The target is the COP9 signalosome complex subunit 3 N-terminal helical repeats domain-containing protein.

Target sequence: MFAVISVCKRLKDQVMQLQLPIQGVAPLRTAVRKLQSSSEHLTSLHSDFLLLCLLSKCYKTGLSILEEDIYEVDQPKELFLYCYYGGMINIGLKRFRKALEFLHNVVTAPMTNLNAIAIEAYKKYILVSLIHNGQRIF

Starting minibinder: MKIYISAADLADLQVDKFIEKVKKGEKVDPDDILAEVVRELAGGSELIILYPNPENPDEFIIDYISLEDLN

A model of the two together, with the target as the first chain:
Amino acid sequence: MFAVISVCKRLKDQVMQLQLPIQGVAPLRTAVRKLQSSSEHLTSLHSDFLLLCLLSKCYKTGLSILEEDIYEVDQPKELFLYCYYGGMINIGLKRFRKALEFLHNVVTAPMTNLNAIAIEAYKKYILVSLIHNGQRIF
Amino acid sequence: MKIYISAADLADLQVDKFIEKVKKGEKVDPDDILAEVVRELAGGSELIILYPNPENPDEFIIDYISLEDLN
């Protein structure tokens, strides 16, 4: 189990270094499916898989992982990255309502330190909200 | 009454509040932040509508009823 995770993270690093992220998409999808204890379990490889999908513009491939309800998370960092990459993939698919849902989870997450991903997520939330919602009443 | 504000300026005001709330450890709700910014610009008016300017796509209109205009 740990050897599979280590090999997959090295594969992800290698395909990114070669500027061929598409080559890592299928193997990492398989690894995620094998490592999940259930379809609601967020593994440490989910964010790596989704990043490769995003860089490869394989948005629909990433969508299959994103349509599951997540109830088990080992590390809060992984849920943060999952929601950010999920938001970005949904923007790429022009699914703005879903993108707002994922980005909302990033910007509302408890955090002790401001980070660049949170700021970027919020900027994207503002832009997508303006495109999607139109008129607002207060 | 109408206030015209660029999309960039409206976004900058929201980002400033977001950063402020995160630094203070406050709960962040992005819809509350937008409401706070809009209400501050409209001087605390009770009926405020935010919508894109149809004549300038980079601009929003904050349209509100001031208390002085109530009969």

Every structure and every effect of a mutation described here is computed, not measured.

How do I48M and I49K in the binder affect affinity? Predicted affinity increases. On the binder's second strand, Met48 keeps isoleucine's backbone hydrogen bond to the target's Phe138 and adds side-chain packing, while Lys49 only grazes Gln135, where isoleucine packed. Flexible methionine may fit the aromatic ring better, though neither mutation is tested alone. This candidate becomes the parent. (Throughout, residues numbered above 100 are the target's, and the rest are the binder's.)

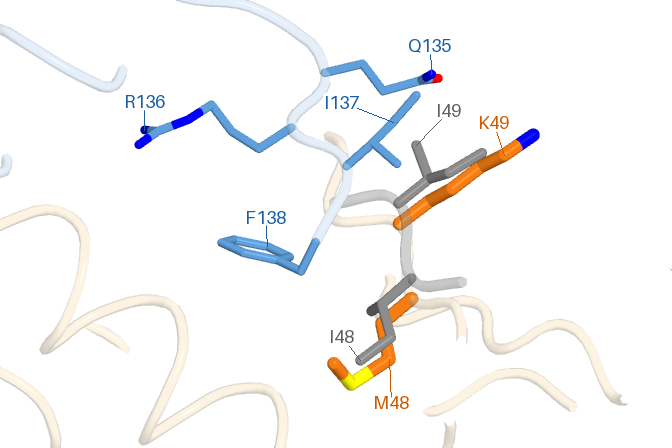
I48M and I49K beside target Gln135 to Phe138, with old side chains gray, new ones orange and target residues blue. Only one of the repeated predictions is pictured each time, with dashes for its possible hydrogen bonds; a bond that most other predictions lack is treated as absent in the text.

Suppose we swap in L34M and Y51M: is that an upgrade? No, the prediction is a downgrade. Met34, in the second helix, packs on Phe138 as leucine did, and Met51 takes over tyrosine's contact with Gln135. Ile65 even gains packing on Ile137, so the contacts do not explain the decline. The parent stays.

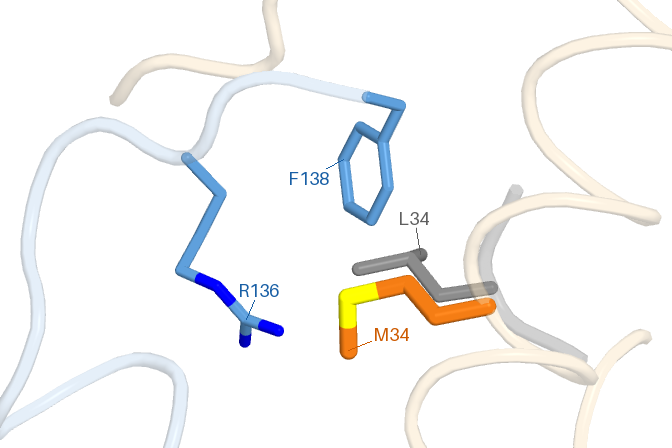
L34M with target Arg136 and Phe138.

If we introduce A11M and F60R, should the binder improve? Yes, improvement is expected, and both are carried forward. Ala11, in the first helix, hardly reaches Ile126, whereas methionine lies against Lys123, Ile126 and Leu127, plausibly covering a greasy patch that alanine leaves open. On the third strand, Arg60 preserves phenylalanine's packing on Leu130. Leu47 also gains a backbone bond to Phe138.

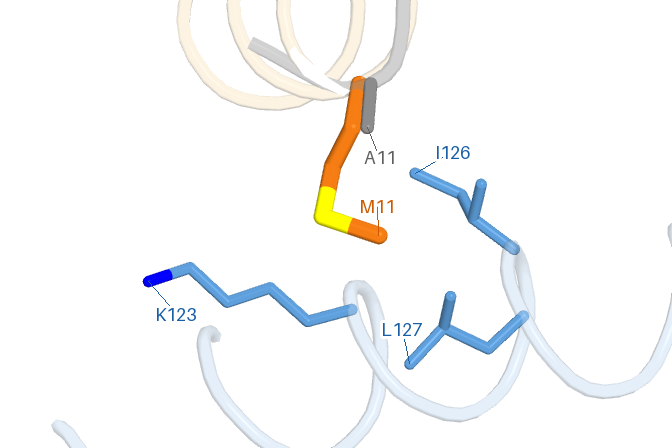
A11M with target Lys123, Ile126 and Leu127.

Do V28T and D69E favour or disfavour binding? They do neither, as modelled. Both sit in loops. Threonine's hydroxyl bonds to the backbone of Val107, which valine only brushed, and Glu69 stays as peripheral as aspartate. Phe18 loses contact with Ile119, perhaps offsetting the new bond. Neither mutation is kept.

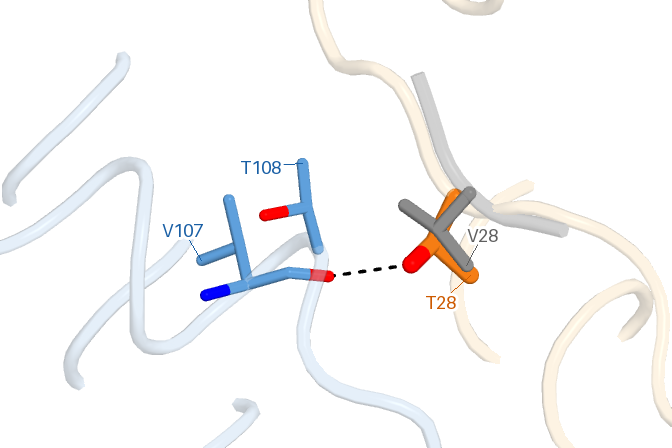
V28T with target Val107 and Thr108.

What do P30I and M48I do to affinity? They are predicted to reduce it sharply, leaving no reliable bound arrangement. In the parent, Pro30 nestles against His104, Val107 and Tyr125 from the second helix. Isoleucine at 48 already made the backbone bond to Phe138 in the starting design, so suspicion falls mainly on losing proline's compact, rigid ring. The parent stands.

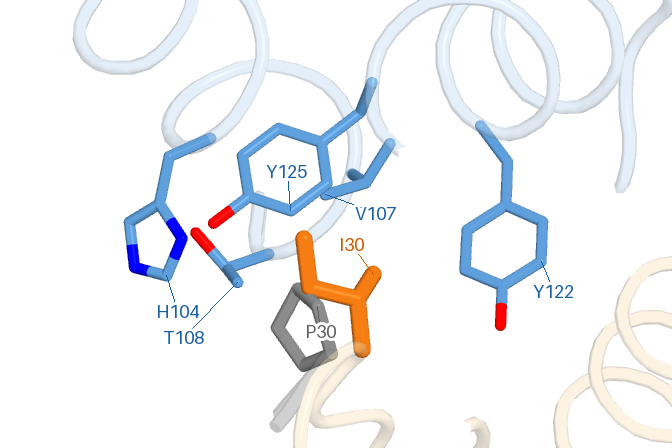
P30I with target His104, Val107, Thr108, Tyr122 and Tyr125.

What is the effect of M11E with L34I? Computed affinity rises, giving a new parent. Glu11 keeps only the contact with Lys123, whose charge it complements. Ile34 extends beyond leucine's partner, Phe138, to Tyr125, Ile126 and Arg136. Nearby, Pro30's backbone hydrogen-bonds to Tyr122 and Asp31 bonds to Tyr125. A better-seated second helix may outweigh the lost packing at 11 and the lost contacts of Leu47 and Leu50 with Phe138.

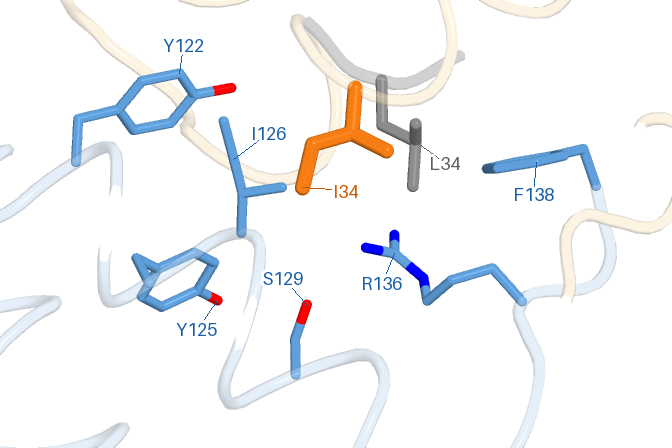
L34I with target Tyr122, Tyr125, Ile126, Ser129, Arg136 and Phe138.

Would P52K and S66D be an upgrade? No, a severe downgrade is predicted, with no dependable placement on the target, and both are dropped. Pro52, on the second strand, packs on Leu130 in the parent, while loop residue Ser66 has no lasting contact. A flexible, charged lysine may be a poor substitute for proline against that hydrophobic side chain.

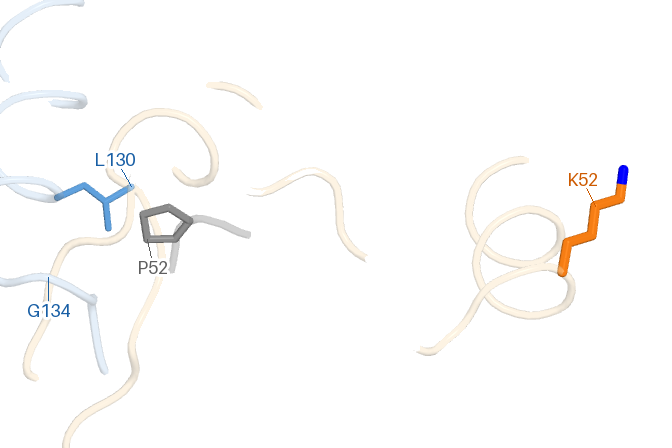
P52K near target Leu130 and Gly134, overlaid on the parent's pose.

Should we expect improvement from E11M, R39K, L47D and M48V? Yes, the prediction improves, and this candidate becomes the parent. Met11 regains Ile126 and Leu127, while Gln14 and Val15 pack on Tyr122 and Pro30 reaches Thr108. Position 39 stays off the interface, Asp47 gives up leucine's faint touch on Phe138, and Val48 loses methionine's packing and backbone bond there. Asp31's salt bridge to Arg136 also goes. Fuller hydrophobic packing along the first helix may account for the gain, but no mutation is isolated.

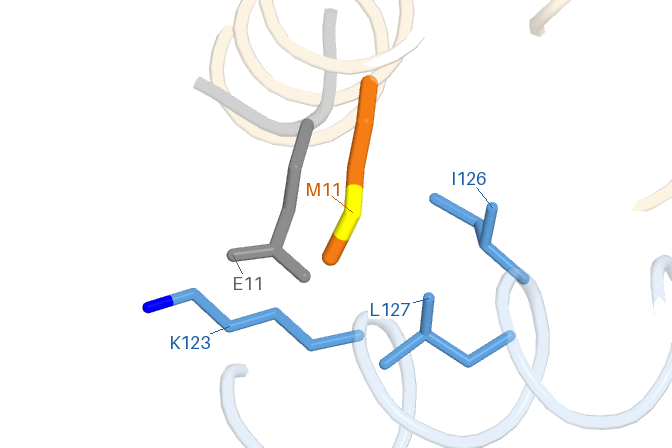
E11M with target Lys123, Ile126 and Leu127.

Do P30D and P52T favour binding? They strongly disfavour it in the prediction and are discarded. Asp30 hydrogen-bonds to and packs on Tyr125 but abandons proline's contacts with His104, Val107, Thr108 and Tyr122. Thr52 merely skims Leu130, whereas this parent's Pro52 rests on Ile137. The backbone bond to Phe138 also moves from Leu50 to Val48. A new polar bond seems poor compensation for so much lost packing.

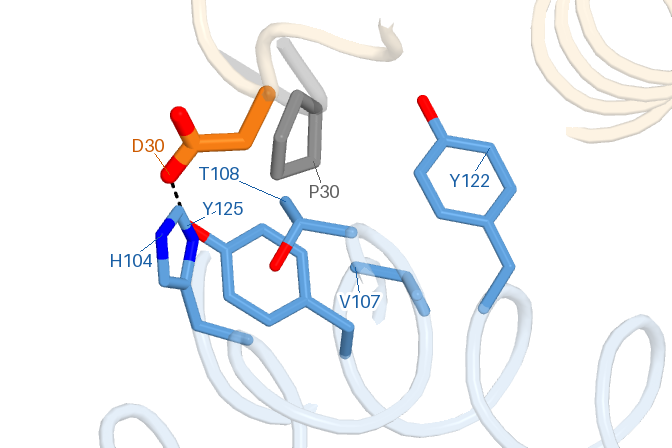
P30D with target His104, Val107, Thr108, Tyr122 and Tyr125.

What happens to affinity with F18Y, K49M, P52Q and R60M? It is predicted to fall, so the parent remains. Tyr18, in the first helix, retains phenylalanine's contacts with Val107, Ala118 and Tyr122. Met49 packs on Ile137 instead of Phe138, Gln52 loses Ile137, and Met60 trades the hydrogen bond Arg60 now makes to Gln135 for packing on Leu130. These strand changes may matter more than the added hydroxyl.

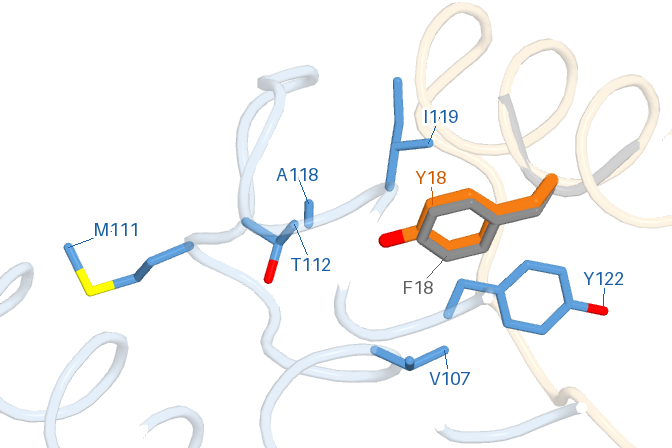
F18Y with target Val107, Met111, Thr112, Ala118, Ile119 and Tyr122.

How do I19R, V38E, K49E and P52H affect affinity? Predicted affinity drops steeply, and no convincing complex forms. In the parent, which is retained, Ile19 in the first helix packs on Leu114 and Ile119, Val38 in the second helix and Lys49 on Phe138, and Pro52 on Ile137. New charges against these nonpolar surfaces are probably costly, though the blame cannot be divided.

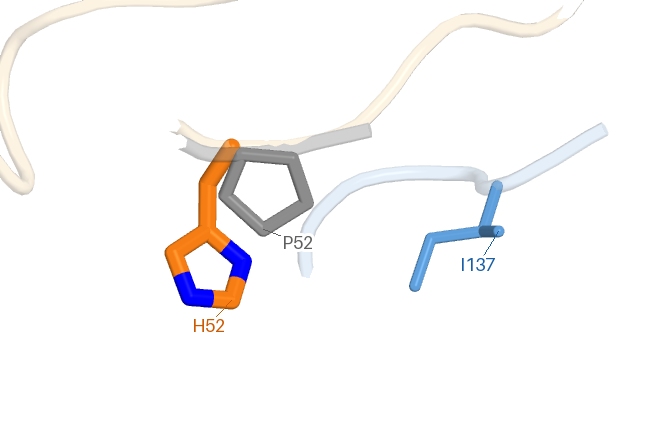
P52H near target Ile137, overlaid on the parent's pose.

Suppose we try L50F and R60N: is binding upgraded? No, it is downgraded in the prediction, and neither is kept. Phe50 still packs on Phe138 and adds Leu130 and Arg136, but its backbone bond switches from Phe138 to Arg136. The shorter Asn60 loses arginine's hold on Gln135. Val15 leaves Tyr122 and Pro30 leaves Thr108, suggesting that the extra strand packing comes at the helices' expense.

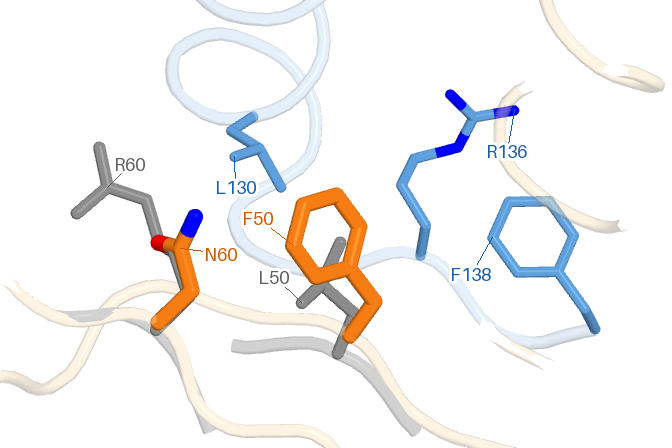
L50F and R60N with target Leu130, Arg136 and Phe138, the parent overlaid on the new pose.

Should F18R and I33V improve the binder? No, expect a large decline, with no trustworthy binding geometry. The parent's Phe18 and Ile33 both press on Tyr122, from the first and second helices respectively. Arginine brings charge to a nonpolar site and valine shortens the other contact, so both may loosen the grip on that ring. The parent is unchanged.

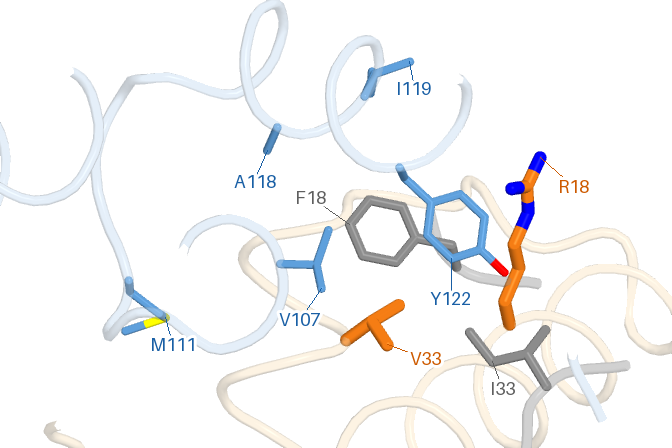
F18R and I33V with target Val107, Met111, Ala118, Ile119 and Tyr122.

Do V15F and I33L favour or disfavour binding? They are predicted to disfavour it heavily, yielding no credible docking, and are set aside. The parent's Val15 fits against Tyr122 and Lys123, with Ile33 also on Tyr122. Both replacements remain hydrophobic, so shape is the likelier problem: phenylalanine is much bulkier, and leucine branches differently.

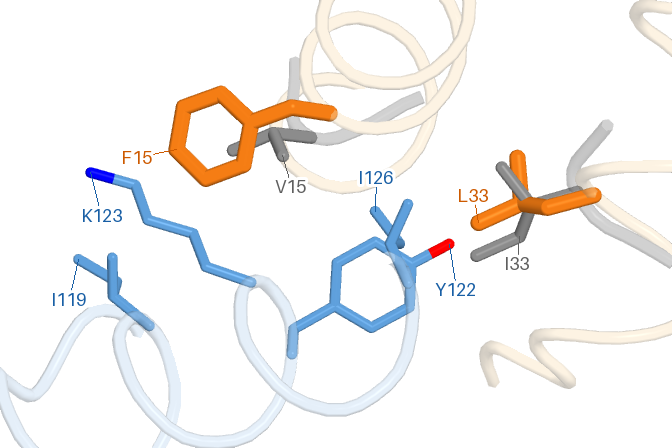
V15F and I33L with target Ile119, Tyr122, Lys123 and Ile126.

What do F18I and K49R do to affinity? They reduce it greatly in the model and are not adopted. Ile18 keeps Tyr122 but loses Val107 and Ala118, and Arg49 gives up lysine's packing on Phe138. The binder shifts, pulling Gln14 and Val15 off Tyr122 and Ile19 off Ile119. Isoleucine may lack the reach of an aromatic ring here.

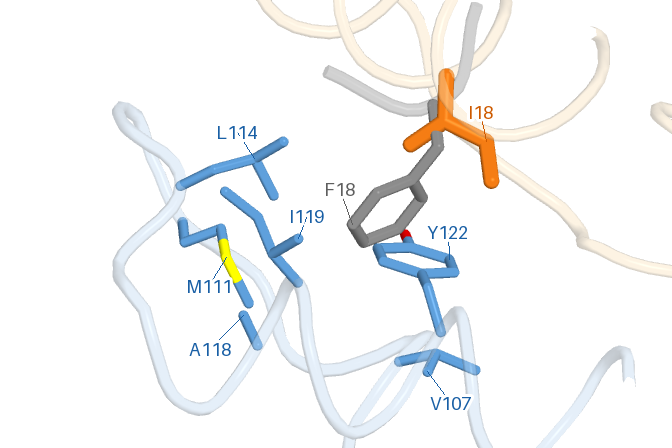
F18I with target Val107, Met111, Leu114, Ala118, Ile119 and Tyr122.

What is the effect of A35Y with L50M? Computed affinity decreases substantially, so the parent holds. Tyr35, in the second helix, packs on Phe138, which alanine scarcely meets. Met50 keeps leucine's packing there, but its backbone bonds to Arg136 instead. Phe18 loses Val107 while gaining Ile119, Ile19 loses Ile119, and Pro30 loses Thr108. Crowding around Phe138 may disturb the helices' fit.

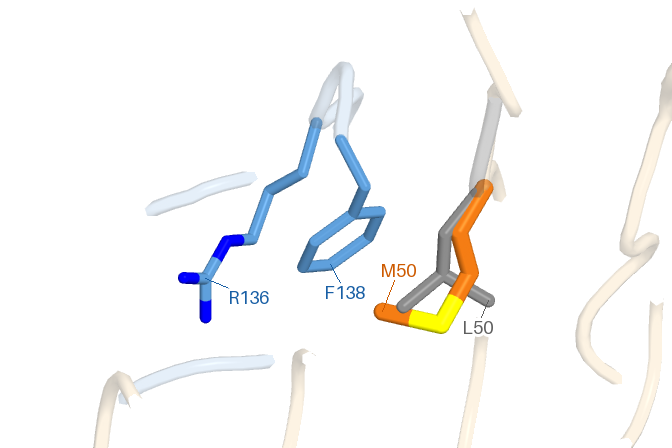
L50M with target Arg136 and Phe138, the parent overlaid on the new pose.

Would V15I, F18I, P30L and V48A make an upgrade? No, the prediction is a major downgrade without a well-defined complex, and none is retained. Val48 has little contact to lose, but the parent's Val15, Phe18 and Pro30 all meet Tyr122. Reshaping them together probably spoils that fit, even with hydrophobic replacements.

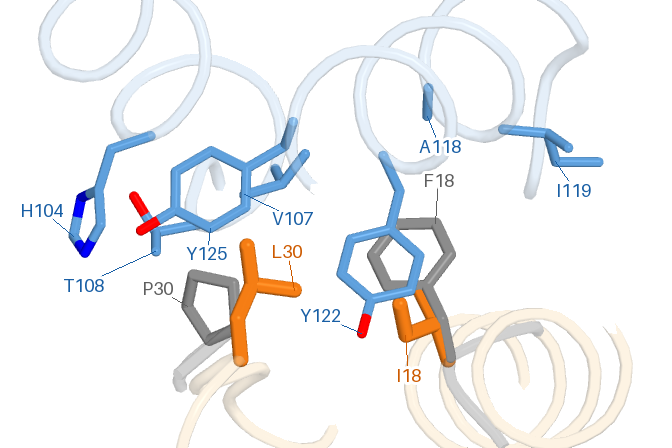
P30L and F18I with target residues including His104, Val107, Tyr122 and Tyr125, overlaid on the parent's pose.

With V22L, K23F, P30I and V48D, should the binder improve? No, a steep decline is expected, and the bound position is uncertain. The parent's Val22 packs on Met111 and Leu114 from the first helix, while Lys23 only brushes Leu114 and Val48 only brushes Phe138. Losing Pro30's broad contact is again a plausible cause, though a larger residue at 22 could contribute. The parent stays.

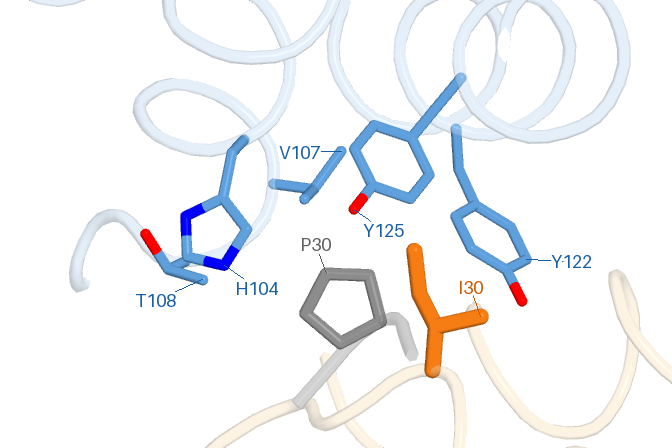
P30I with target His104, Val107, Thr108, Tyr122 and Tyr125, overlaid on the parent's pose.

The best design overall is therefore the candidate that introduced E11M, R39K, L47D and M48V. Relative to the start it carries A11M, L34I, R39K, L47D, I48V, I49K and F60R, and its predicted binding is far better, with a confidently modelled interface.

Final sequence: MKIYISAADLMDLQVDKFIEKVKKGEKVDPDDIIAEVVKELAGGSEDVKLYPNPENPDERIIDYISLEDLN

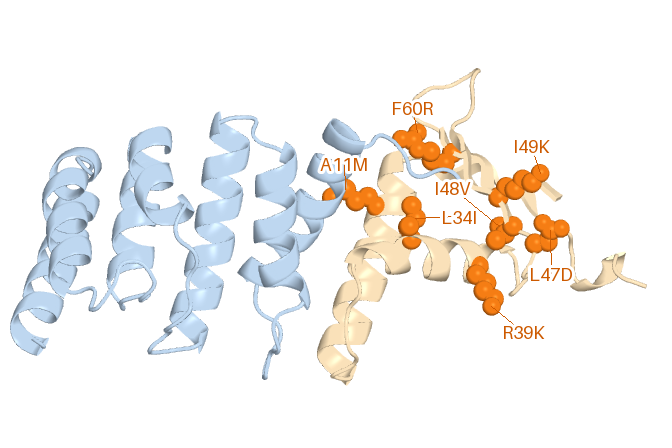
The final complex, with the target pale blue, the binder pale orange and side chains that differ from the start as orange spheres.

Against this target, the predictions favour closely fitted hydrophobic packing around its Tyr122. The binder supplies this with small Val15, aromatic Phe18, compact Pro30 and branched Ile33, supported by Gln14. Nonpolar Met11, Ile19 and Val22 extend the contact to the target's Leu127, Ile119 and Met111, although glutamate is tolerated at 11. At the target's Gln135 to Phe138, the predictions favour Leu50 for backbone pairing, Val38, Lys49 and Pro52 for packing, and long, polar Arg60 for a hydrogen bond, with Asp31 bonding to both Tyr125 and Arg136.

The predictions argue against replacing Pro30, Pro52 or Phe18, reshaping Ile33, placing charge at 19 or 38, and adding much bulk at 15, 35 or 50. Because mutations always come in groups, these are patterns rather than isolated effects. Positions 39, 47 and 48 appear more forgiving, and an extra contact seems of little value when it unsettles the helices' packing on the target.